Researcher: The target is an ERAP1-like C-terminal domain-containing protein from Actinomycetes, possibly just one domain of it. The site is a largely nonpolar patch of helices and loops near the start of the chain, and the binder is a 67-residue minibinder.

Target sequence: FAPQIRALLDGTGPAPDGLPLDPDLRWALWTALAATGHADAPDLAAELGRDDTASGRTAHLRALTARPLPEVKGEAWRAALEDPGLSNDQLDAVIGGFRAGERRDLIAPYDDAYFAAIRGVWATRSIEIARRIVLGLFPAADSLDAVDAWLTSNADAPGALRRLVIEQRDHLARDLRVRALGVNDV

Starting binder: MENLTEEEKIRREAKEKFKEKFGEDAGPDEDDPEDEAALLQFFLEALLRRIRSPDEINRVLIEVLAR

The two are predicted to dock like this:
Amino acid sequence: FAPQIRALLDGTGPAPDGLPLDPDLRWALWTALAATGHADAPDLAAELGRDDTASGRTAHLRALTARPLPEVKGEAWRAALEDPGLSNDQLDAVIGGFRAGERRDLIAPYDDAYFAAIRGVWATRSIEIARRIVLGLFPAADSLDAVDAWLTSNADAPGALRRLVIEQRDHLARDLRVRALGVNDV
Amino acid sequence: MENLTEEEKIRREAKEKFKEKFGEDAGPDEDDPEDEAALLQFFLEALLRRIRSPDEINRVLIEVLAR
Repeated sequence: FAPQIRALLDGTGPAPDGLPLDPDLRWALWTALAATGHADAPDLAAELGRDDTASGRTAHLRALTARPLPEVKGEAWRAALEDPGLSNDQLDAVIGGFRAGERRDLIAPYDDAYFAAIRGVWATRSIEIARRIVLGLFPAADSLDAVDAWLTSNADAPGALRRLVIEQRDHLARDLRVRALGVNDV
Repeated sequence: MENLTEEEKIRREAKEKFKEKFGEDAGPDEDDPEDEAALLQFFLEALLRRIRSPDEINRVLIEVLAR
């Protein structure tokens, strides 16, 4: 679909009669192209020029961050953990872009950094920011080994933090079970 | 059997809509850009009827582009 999506966004493809290309749909399409390597910064800057609003600037940030480049993921990680100037919406965009396409090859290097960081994040950031980081950057790894090791080694961590990590562990355990069933069972 | 992803369900609905409009024997032909463009329109319509969350919309779009 990538050529057809680009033709639709460029206005050279057939316009659907009952499907208006509102700004939210345009940004969803650009972000998907970016996440799959079919769009880059010049394309996304042009779309920002069409939708230069607060929501357009946030969507542009998300789409830029979705690009499948190691340096893009590294900057997203640094910004999420270390930039106190991000709004809640900007943090959501950076987290969403970091996770886009679930590119484990690009983001698995941050798994250990996640578990090293979350106690400090919980202690120093506002509750709204800390929850976004703990929930949003939780590693969708191939096993429970790292989260189980953290829970064992951090029995003294704040109970609210531990509860969120346990909730994310339970989601991962279910996802791993579904992955196993999807390969082997009908 | 019933373990279709949301992307696969939406693609199936889009193919059914394509056949409803152009006839049971019409395709779509994946090598025909016009058929692919029509199928994309039905896919986006089906996607937006089923999903309203921007994060879920992007997840499904990424899945279809990764194939």

How do they meet?

Modeller: All structures and outcomes here are computed, and none comes from a binding measurement. The binder's second helix lies along target Phe1, Gln4, Ile5 and the loop from Pro14 to Leu19. Its third helix covers the alanine-rich target surface from Ala28 to Thr36, and binder Asp55 forms a salt bridge with target Arg62.

Researcher: What happens with M1L and A37N in the binder?

Modeller: They give a predicted loss. Asn37 rests against target Pro14 as alanine does, and Leu1 only grazes target Val186, where methionine has no stable contact. These contacts don't explain the loss, and the starting design remains the current lead.

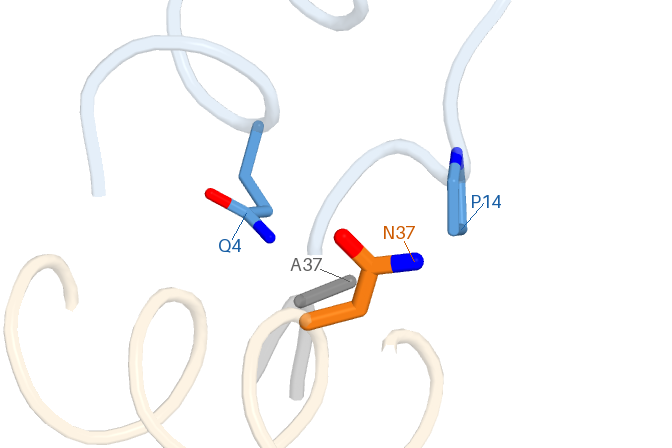
A37N near target Gln4 and Pro14, with the old side chain gray, the new one orange and target residues blue. The close-ups each come from a single predicted structure, whose polar contacts are dashed; a bond that most other predictions lack is treated as absent in the text.

Researcher: And L39I with F43P?

Modeller: The predicted loss is large, with no reliable placement of the binder. Both original side chains touch target Phe1 from the second helix. Proline lacks the backbone NH that a helix needs, so it may distort this segment, though the isoleucine could contribute too.

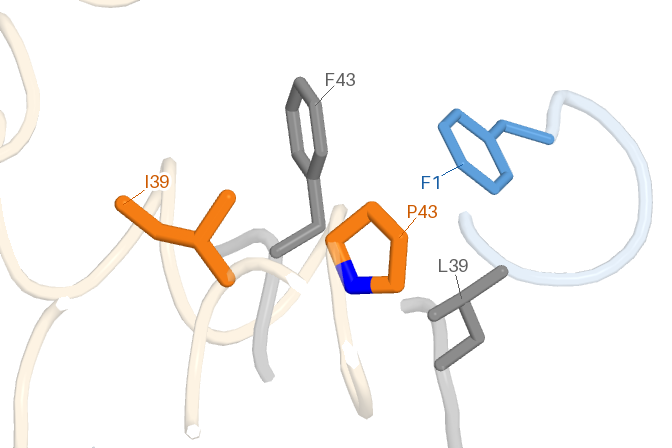
F43P and L39I beside target Phe1.

Researcher: How about E36D, L40Q and I62V?

Modeller: That variant shows a large predicted loss, and its binding position is uncertain. In the current lead, binder Glu36 meets target Gln4, Leu40 covers target Phe1, Gln4 and Ile5, and Ile62 sits on target Ala32 and Ala35. Shortening two side chains and making the leucine polar plausibly weakens the contribution of both helices.

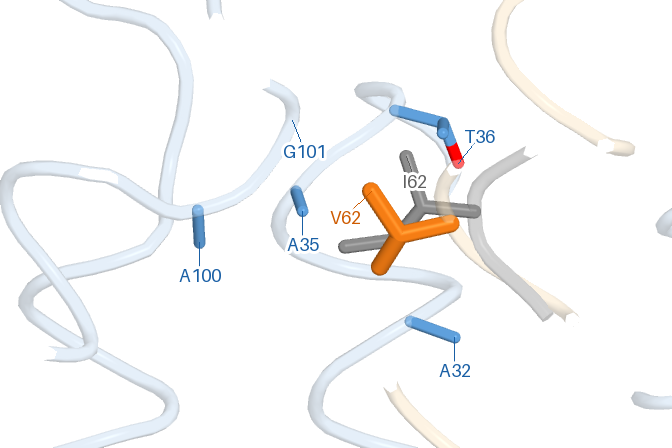
I62V with target Ala32, Ala35, Thr36, Ala100 and Gly101.

Researcher: What do L44N, E45Q and L61M do?

Modeller: They bring a large predicted loss and leave the docking unresolved. Binder Leu44 and Glu45 originally lie against target Leu19, and Leu61 against target Ala28 and Leu29. Asparagine seems a poor partner for a leucine surface, but its effect can't be separated from the others.

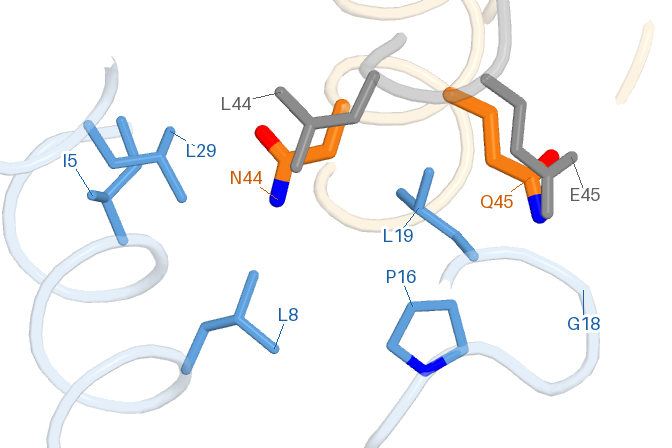
L44N and E45Q, overlaid on the earlier design's pose, near target Ile5, Leu8, Pro16, Leu19 and Leu29.

Researcher: What about Q41L with L65Y?

Modeller: A large loss is predicted, with no dependable arrangement of the complex. Binder Gln41 starts beside target Pro16, while Leu65 nestles among target Phe1, Ala2, Ile5, Ala32, Leu33 and Thr36. A tyrosine ring may be too big for that space.

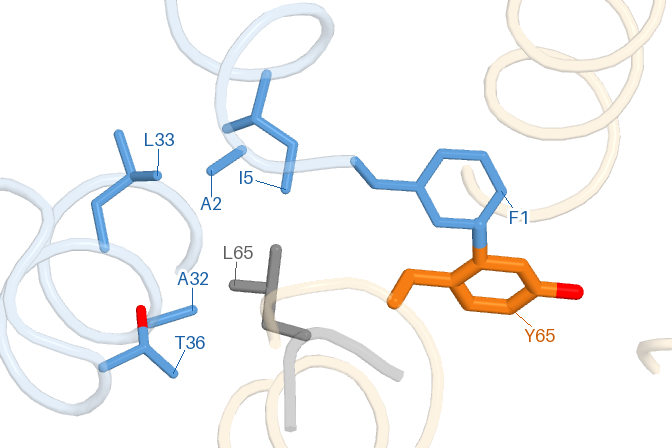
L65Y among target Phe1, Ala2, Ile5, Ala32, Leu33 and Thr36.

Researcher: How does the variant with R11E, E36K and N58I fare?

Modeller: It makes a large predicted gain and becomes the current lead. Binder Asn58 touches only target Thr31, whereas Ile58 also reaches target Ala28 and Arg62. A nonpolar side chain should suit those methyl groups and the carbon stem of the arginine, which makes it a likely contributor, though it isn't tested alone. Lys36 keeps the contact with target Gln4. Position 11, in the first helix, gives up a faint touch on target Phe1, and binder Phe43 loses its contact there too.

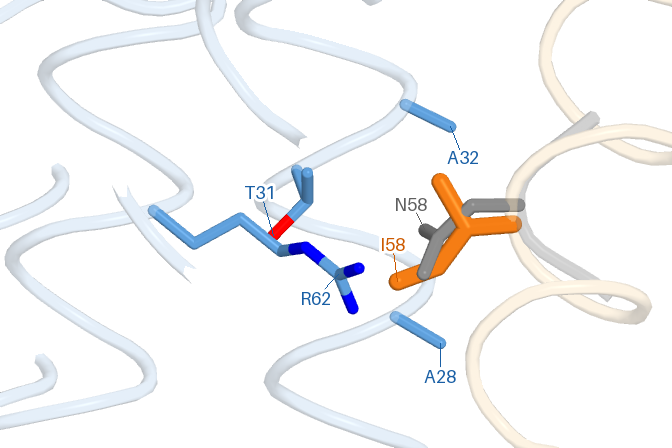
N58I with target Ala28, Thr31, Ala32 and Arg62.

Researcher: On that background, what about L40R and L44E?

Modeller: The result is a large predicted loss, without a trustworthy pose. Binder Leu40 covers target Phe1, Gln4 and Ile5, and Leu44 lightly brushes target Leu8, Leu19 and Leu29. Charges are costly to bury, which probably makes them unsuitable against this oily surface.

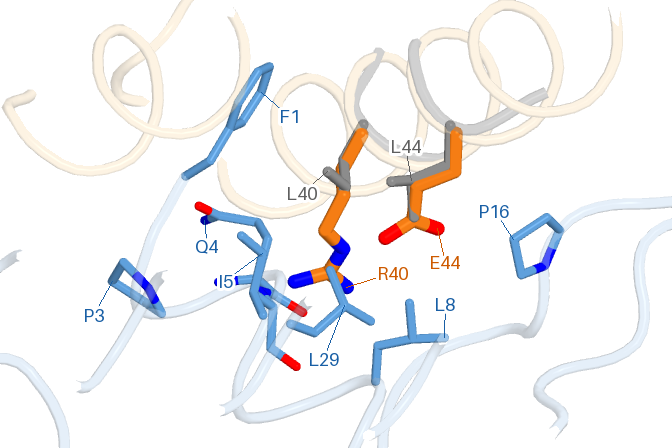
L40R and L44E, overlaid on the earlier design's pose, near target Phe1, Gln4, Ile5, Leu8 and Leu29.

Researcher: And P33Q with L65W?

Modeller: This pair produces a large predicted loss, and the binder has no clear position. Binder Pro33 only skims target Gln4, but Leu65 fills the hollow around target Ile5, Ala32 and Leu33. Tryptophan, like tyrosine, may crowd it, although each ring arrives with another change.

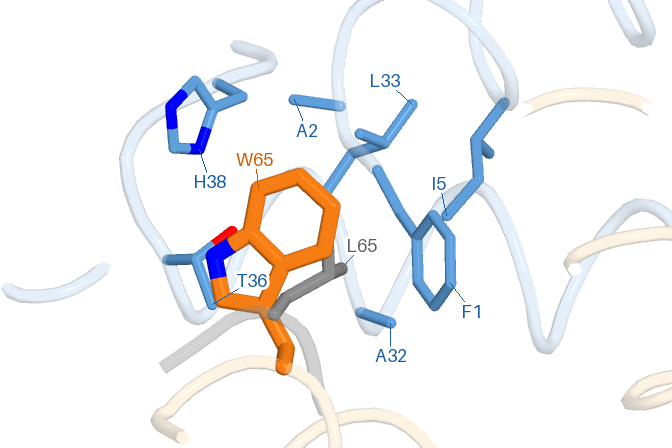
L65W among target Phe1, Ala2, Ile5, Ala32, Leu33, Thr36 and His38.

Researcher: What comes of E45R and L65V?

Modeller: A predicted gain, so both carry into the current lead. Arg45 keeps the glutamate's contact with target Leu19 and adds a hydrogen bond to the backbone of target Asp17. Val65 touches only target Ala2 and Thr36, much less than leucine does. Meanwhile binder Ile62 gains target Gly101, and Leu61 loses target Ala32. The smaller valine may let the helix settle differently, but either change could be responsible.

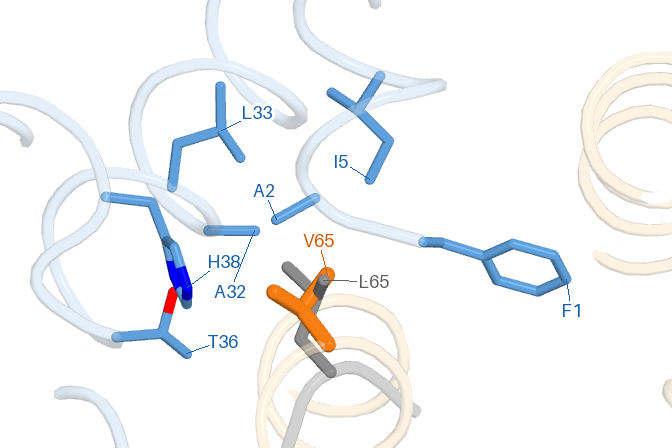
L65V with target Phe1, Ala2, Ile5, Ala32, Leu33, Thr36 and His38.

Researcher: How do Q41I and V64A compare with that?

Modeller: The prediction is essentially unchanged, and the current lead stays. Binder Gln41 now lies against target Pro16 and hydrogen-bonds to the backbone of target Pro14, Ala15 and Asp17. Isoleucine can't make those bonds, but its contacts with target Leu8, Pro16 and Leu19 may compensate. Ala64 retains only a trace of valine's contact with target Phe1.

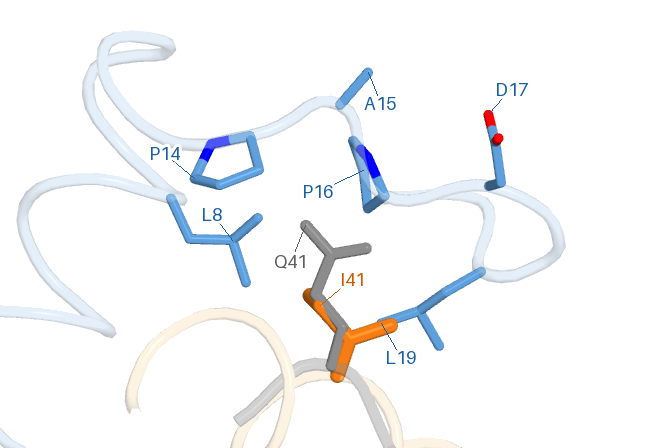
Q41I near target Leu8, Pro14, Ala15, Pro16, Asp17 and Leu19.

Researcher: And if Q41I comes with K36M?

Modeller: Then there is a predicted loss. Met36 adds target Phe1 to lysine's contact with Gln4. Ile41 again gives up the backbone hydrogen bonds, and here touches target Pro16 and Leu19 without Leu8. It may be compensating less well, or removing the lysine may carry a cost.

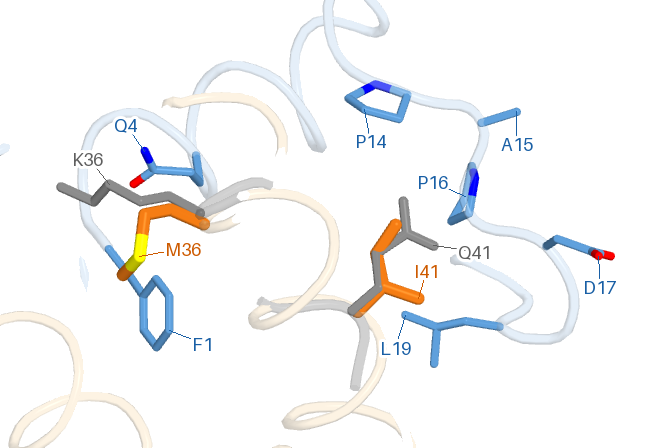
Q41I and K36M near target Phe1, Gln4, Pro14, Pro16, Asp17 and Leu19.

Researcher: What about L40A, Q41H and I62P?

Modeller: Together they cause a large predicted loss, with no convincing pose. Alanine removes most of the side chain covering target Phe1 and Ile5, and histidine may not reproduce glutamine's bonds to the loop. Proline probably disturbs the third helix where Ile62 meets target Ala32, Ala35, Ala100 and Gly101.

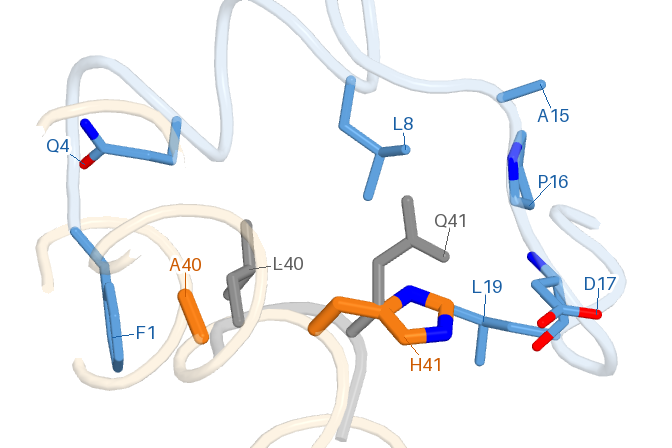
Q41H and L40A, overlaid on the earlier design's pose, near target Phe1, Gln4, Leu8, Pro16 and Asp17.

Researcher: How does Q41I do with R59E and V65L?

Modeller: It comes out as a predicted loss, despite several new contacts. Ile41 trades its hydrogen bonds for target Leu8, Leu19 and Leu21 alongside Pro16. Glu59 bonds to the backbone of target Gly101, where arginine has no lasting contact. Leu65 reaches target Ala2, Ile5, Ala32 and Leu33 but leaves Thr36. The whole binder also shifts: its Phe22, Pro33 and Ala37 gain contacts on the target's Pro14 to Leu19 loop, while Lys36 and Leu40 lose target Gln4 and Leu39 loses target Phe1. That displacement may outweigh the additions.

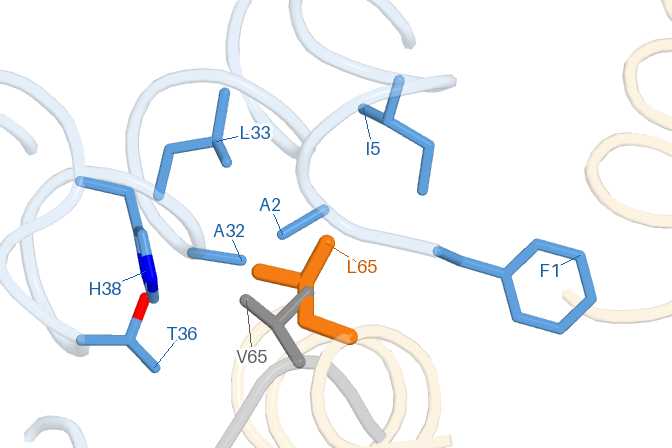
V65L with target Phe1, Ala2, Ile5, Ala32, Leu33, Thr36 and His38.

Researcher: What do R45H and E56F give?

Modeller: They give a large predicted loss. His45 keeps the hydrogen bond to target Asp17 but loses target Leu19, and binder Leu44 loses target Leu19 and Leu29. Binder Lys36, Leu48 and Val65 pick up target Phe1, Leu19 and Ala32, respectively. Neither glutamate nor phenylalanine at 56 steadily touches the target. Poorer packing by positions 44 and 45 may matter, as may an exposed aromatic ring.

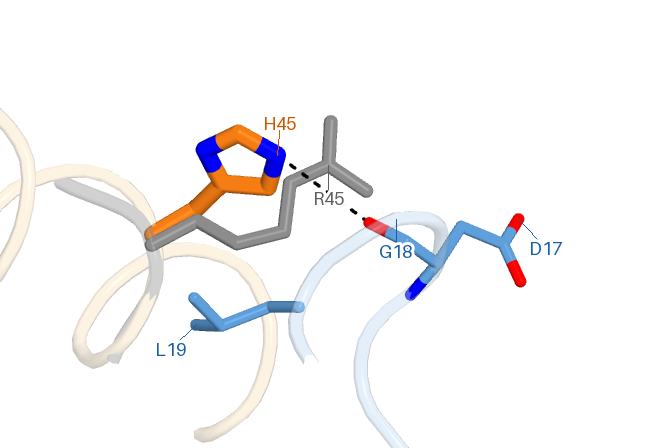
R45H beside target Asp17, Gly18 and Leu19.

Researcher: And L40A with R59Y?

Modeller: The predicted loss is large, and the binder can't be placed reliably. Binder Arg59 has no stable target contact to lose, so suspicion falls on trimming Leu40 away from target Phe1, Gln4 and Ile5. An effect of the tyrosine can't be excluded.

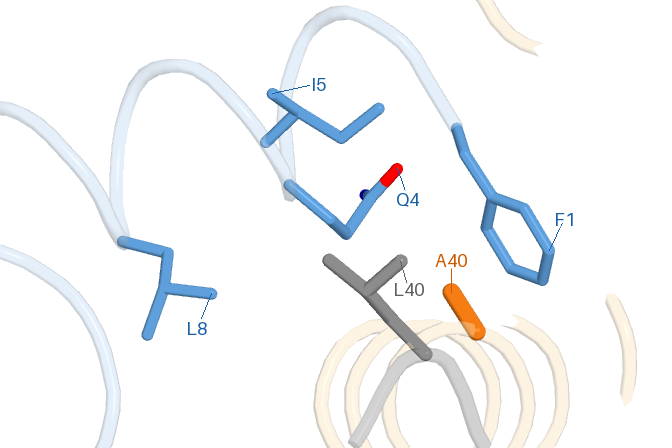
L40A, overlaid on the earlier design's pose, with target Phe1, Gln4, Ile5 and Leu8.

Researcher: What about K36Q and R45N?

Modeller: The prediction holds about level, so the current lead is kept. Gln36 still meets target Gln4, and Asn45 keeps target Leu19 without the bond to Asp17. Binder Leu44 loses target Leu29, and Ile62 loses target Gly101. Set beside the histidine variant, this suggests that touching Leu19 matters more than the hydrogen bond.

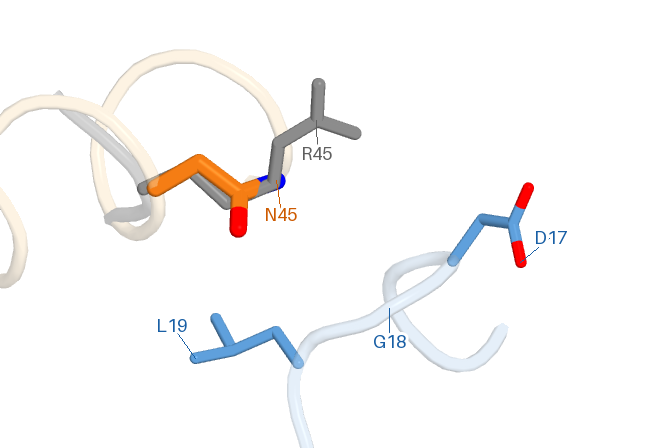
R45N beside target Asp17, Gly18 and Leu19.

Researcher: Which design is best overall?

Modeller: The one carrying R11E, E36K, E45R, N58I and L65V, which has a confidently modelled interface and a large predicted gain over the start.

Its sequence: MENLTEEEKIEREAKEKFKEKFGEDAGPDEDDPEDKAALLQFFLRALLRRIRSPDEIIRVLIEVVAR

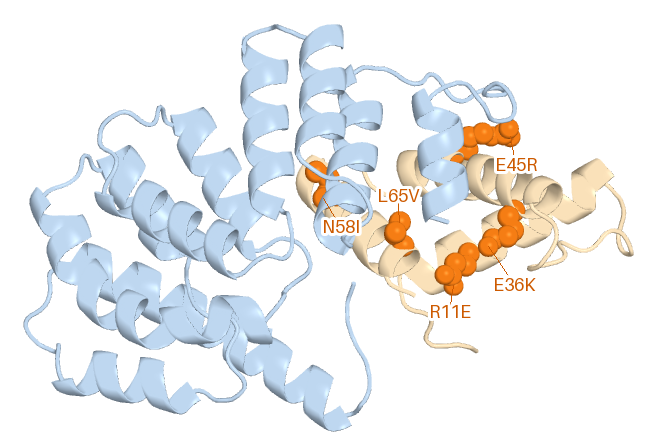
The whole final complex, with the target pale blue, the binder pale orange and side chains that differ from the start as orange spheres.

Researcher: What does this target want from a binder?

Modeller: The predictions favor two intact helices with aliphatic faces, though every variant combines changes, so individual roles are inferred. On the second helix, they favor leucine at 40 against target Phe1 and Ile5, and at 44 against target Leu19 and Leu29. Gln41 suits the loop backbone, with isoleucine at best breaking even. Position 45 appears to need contact with target Leu19, from arginine or asparagine, and 36 accepts lysine or glutamine.

On the third helix, they favor Ile58, Leu61 and Ile62 over the target's alanine-rich surface, a compact valine at 65, and Asp55 paired with target Arg62. They weigh against prolines within these helices, aromatic rings at 65, polar or charged side chains at 40 and 44, and shrinking Leu40. Extra contacts that displace the binder from target Phe1 and Gln4 also look like a poor trade.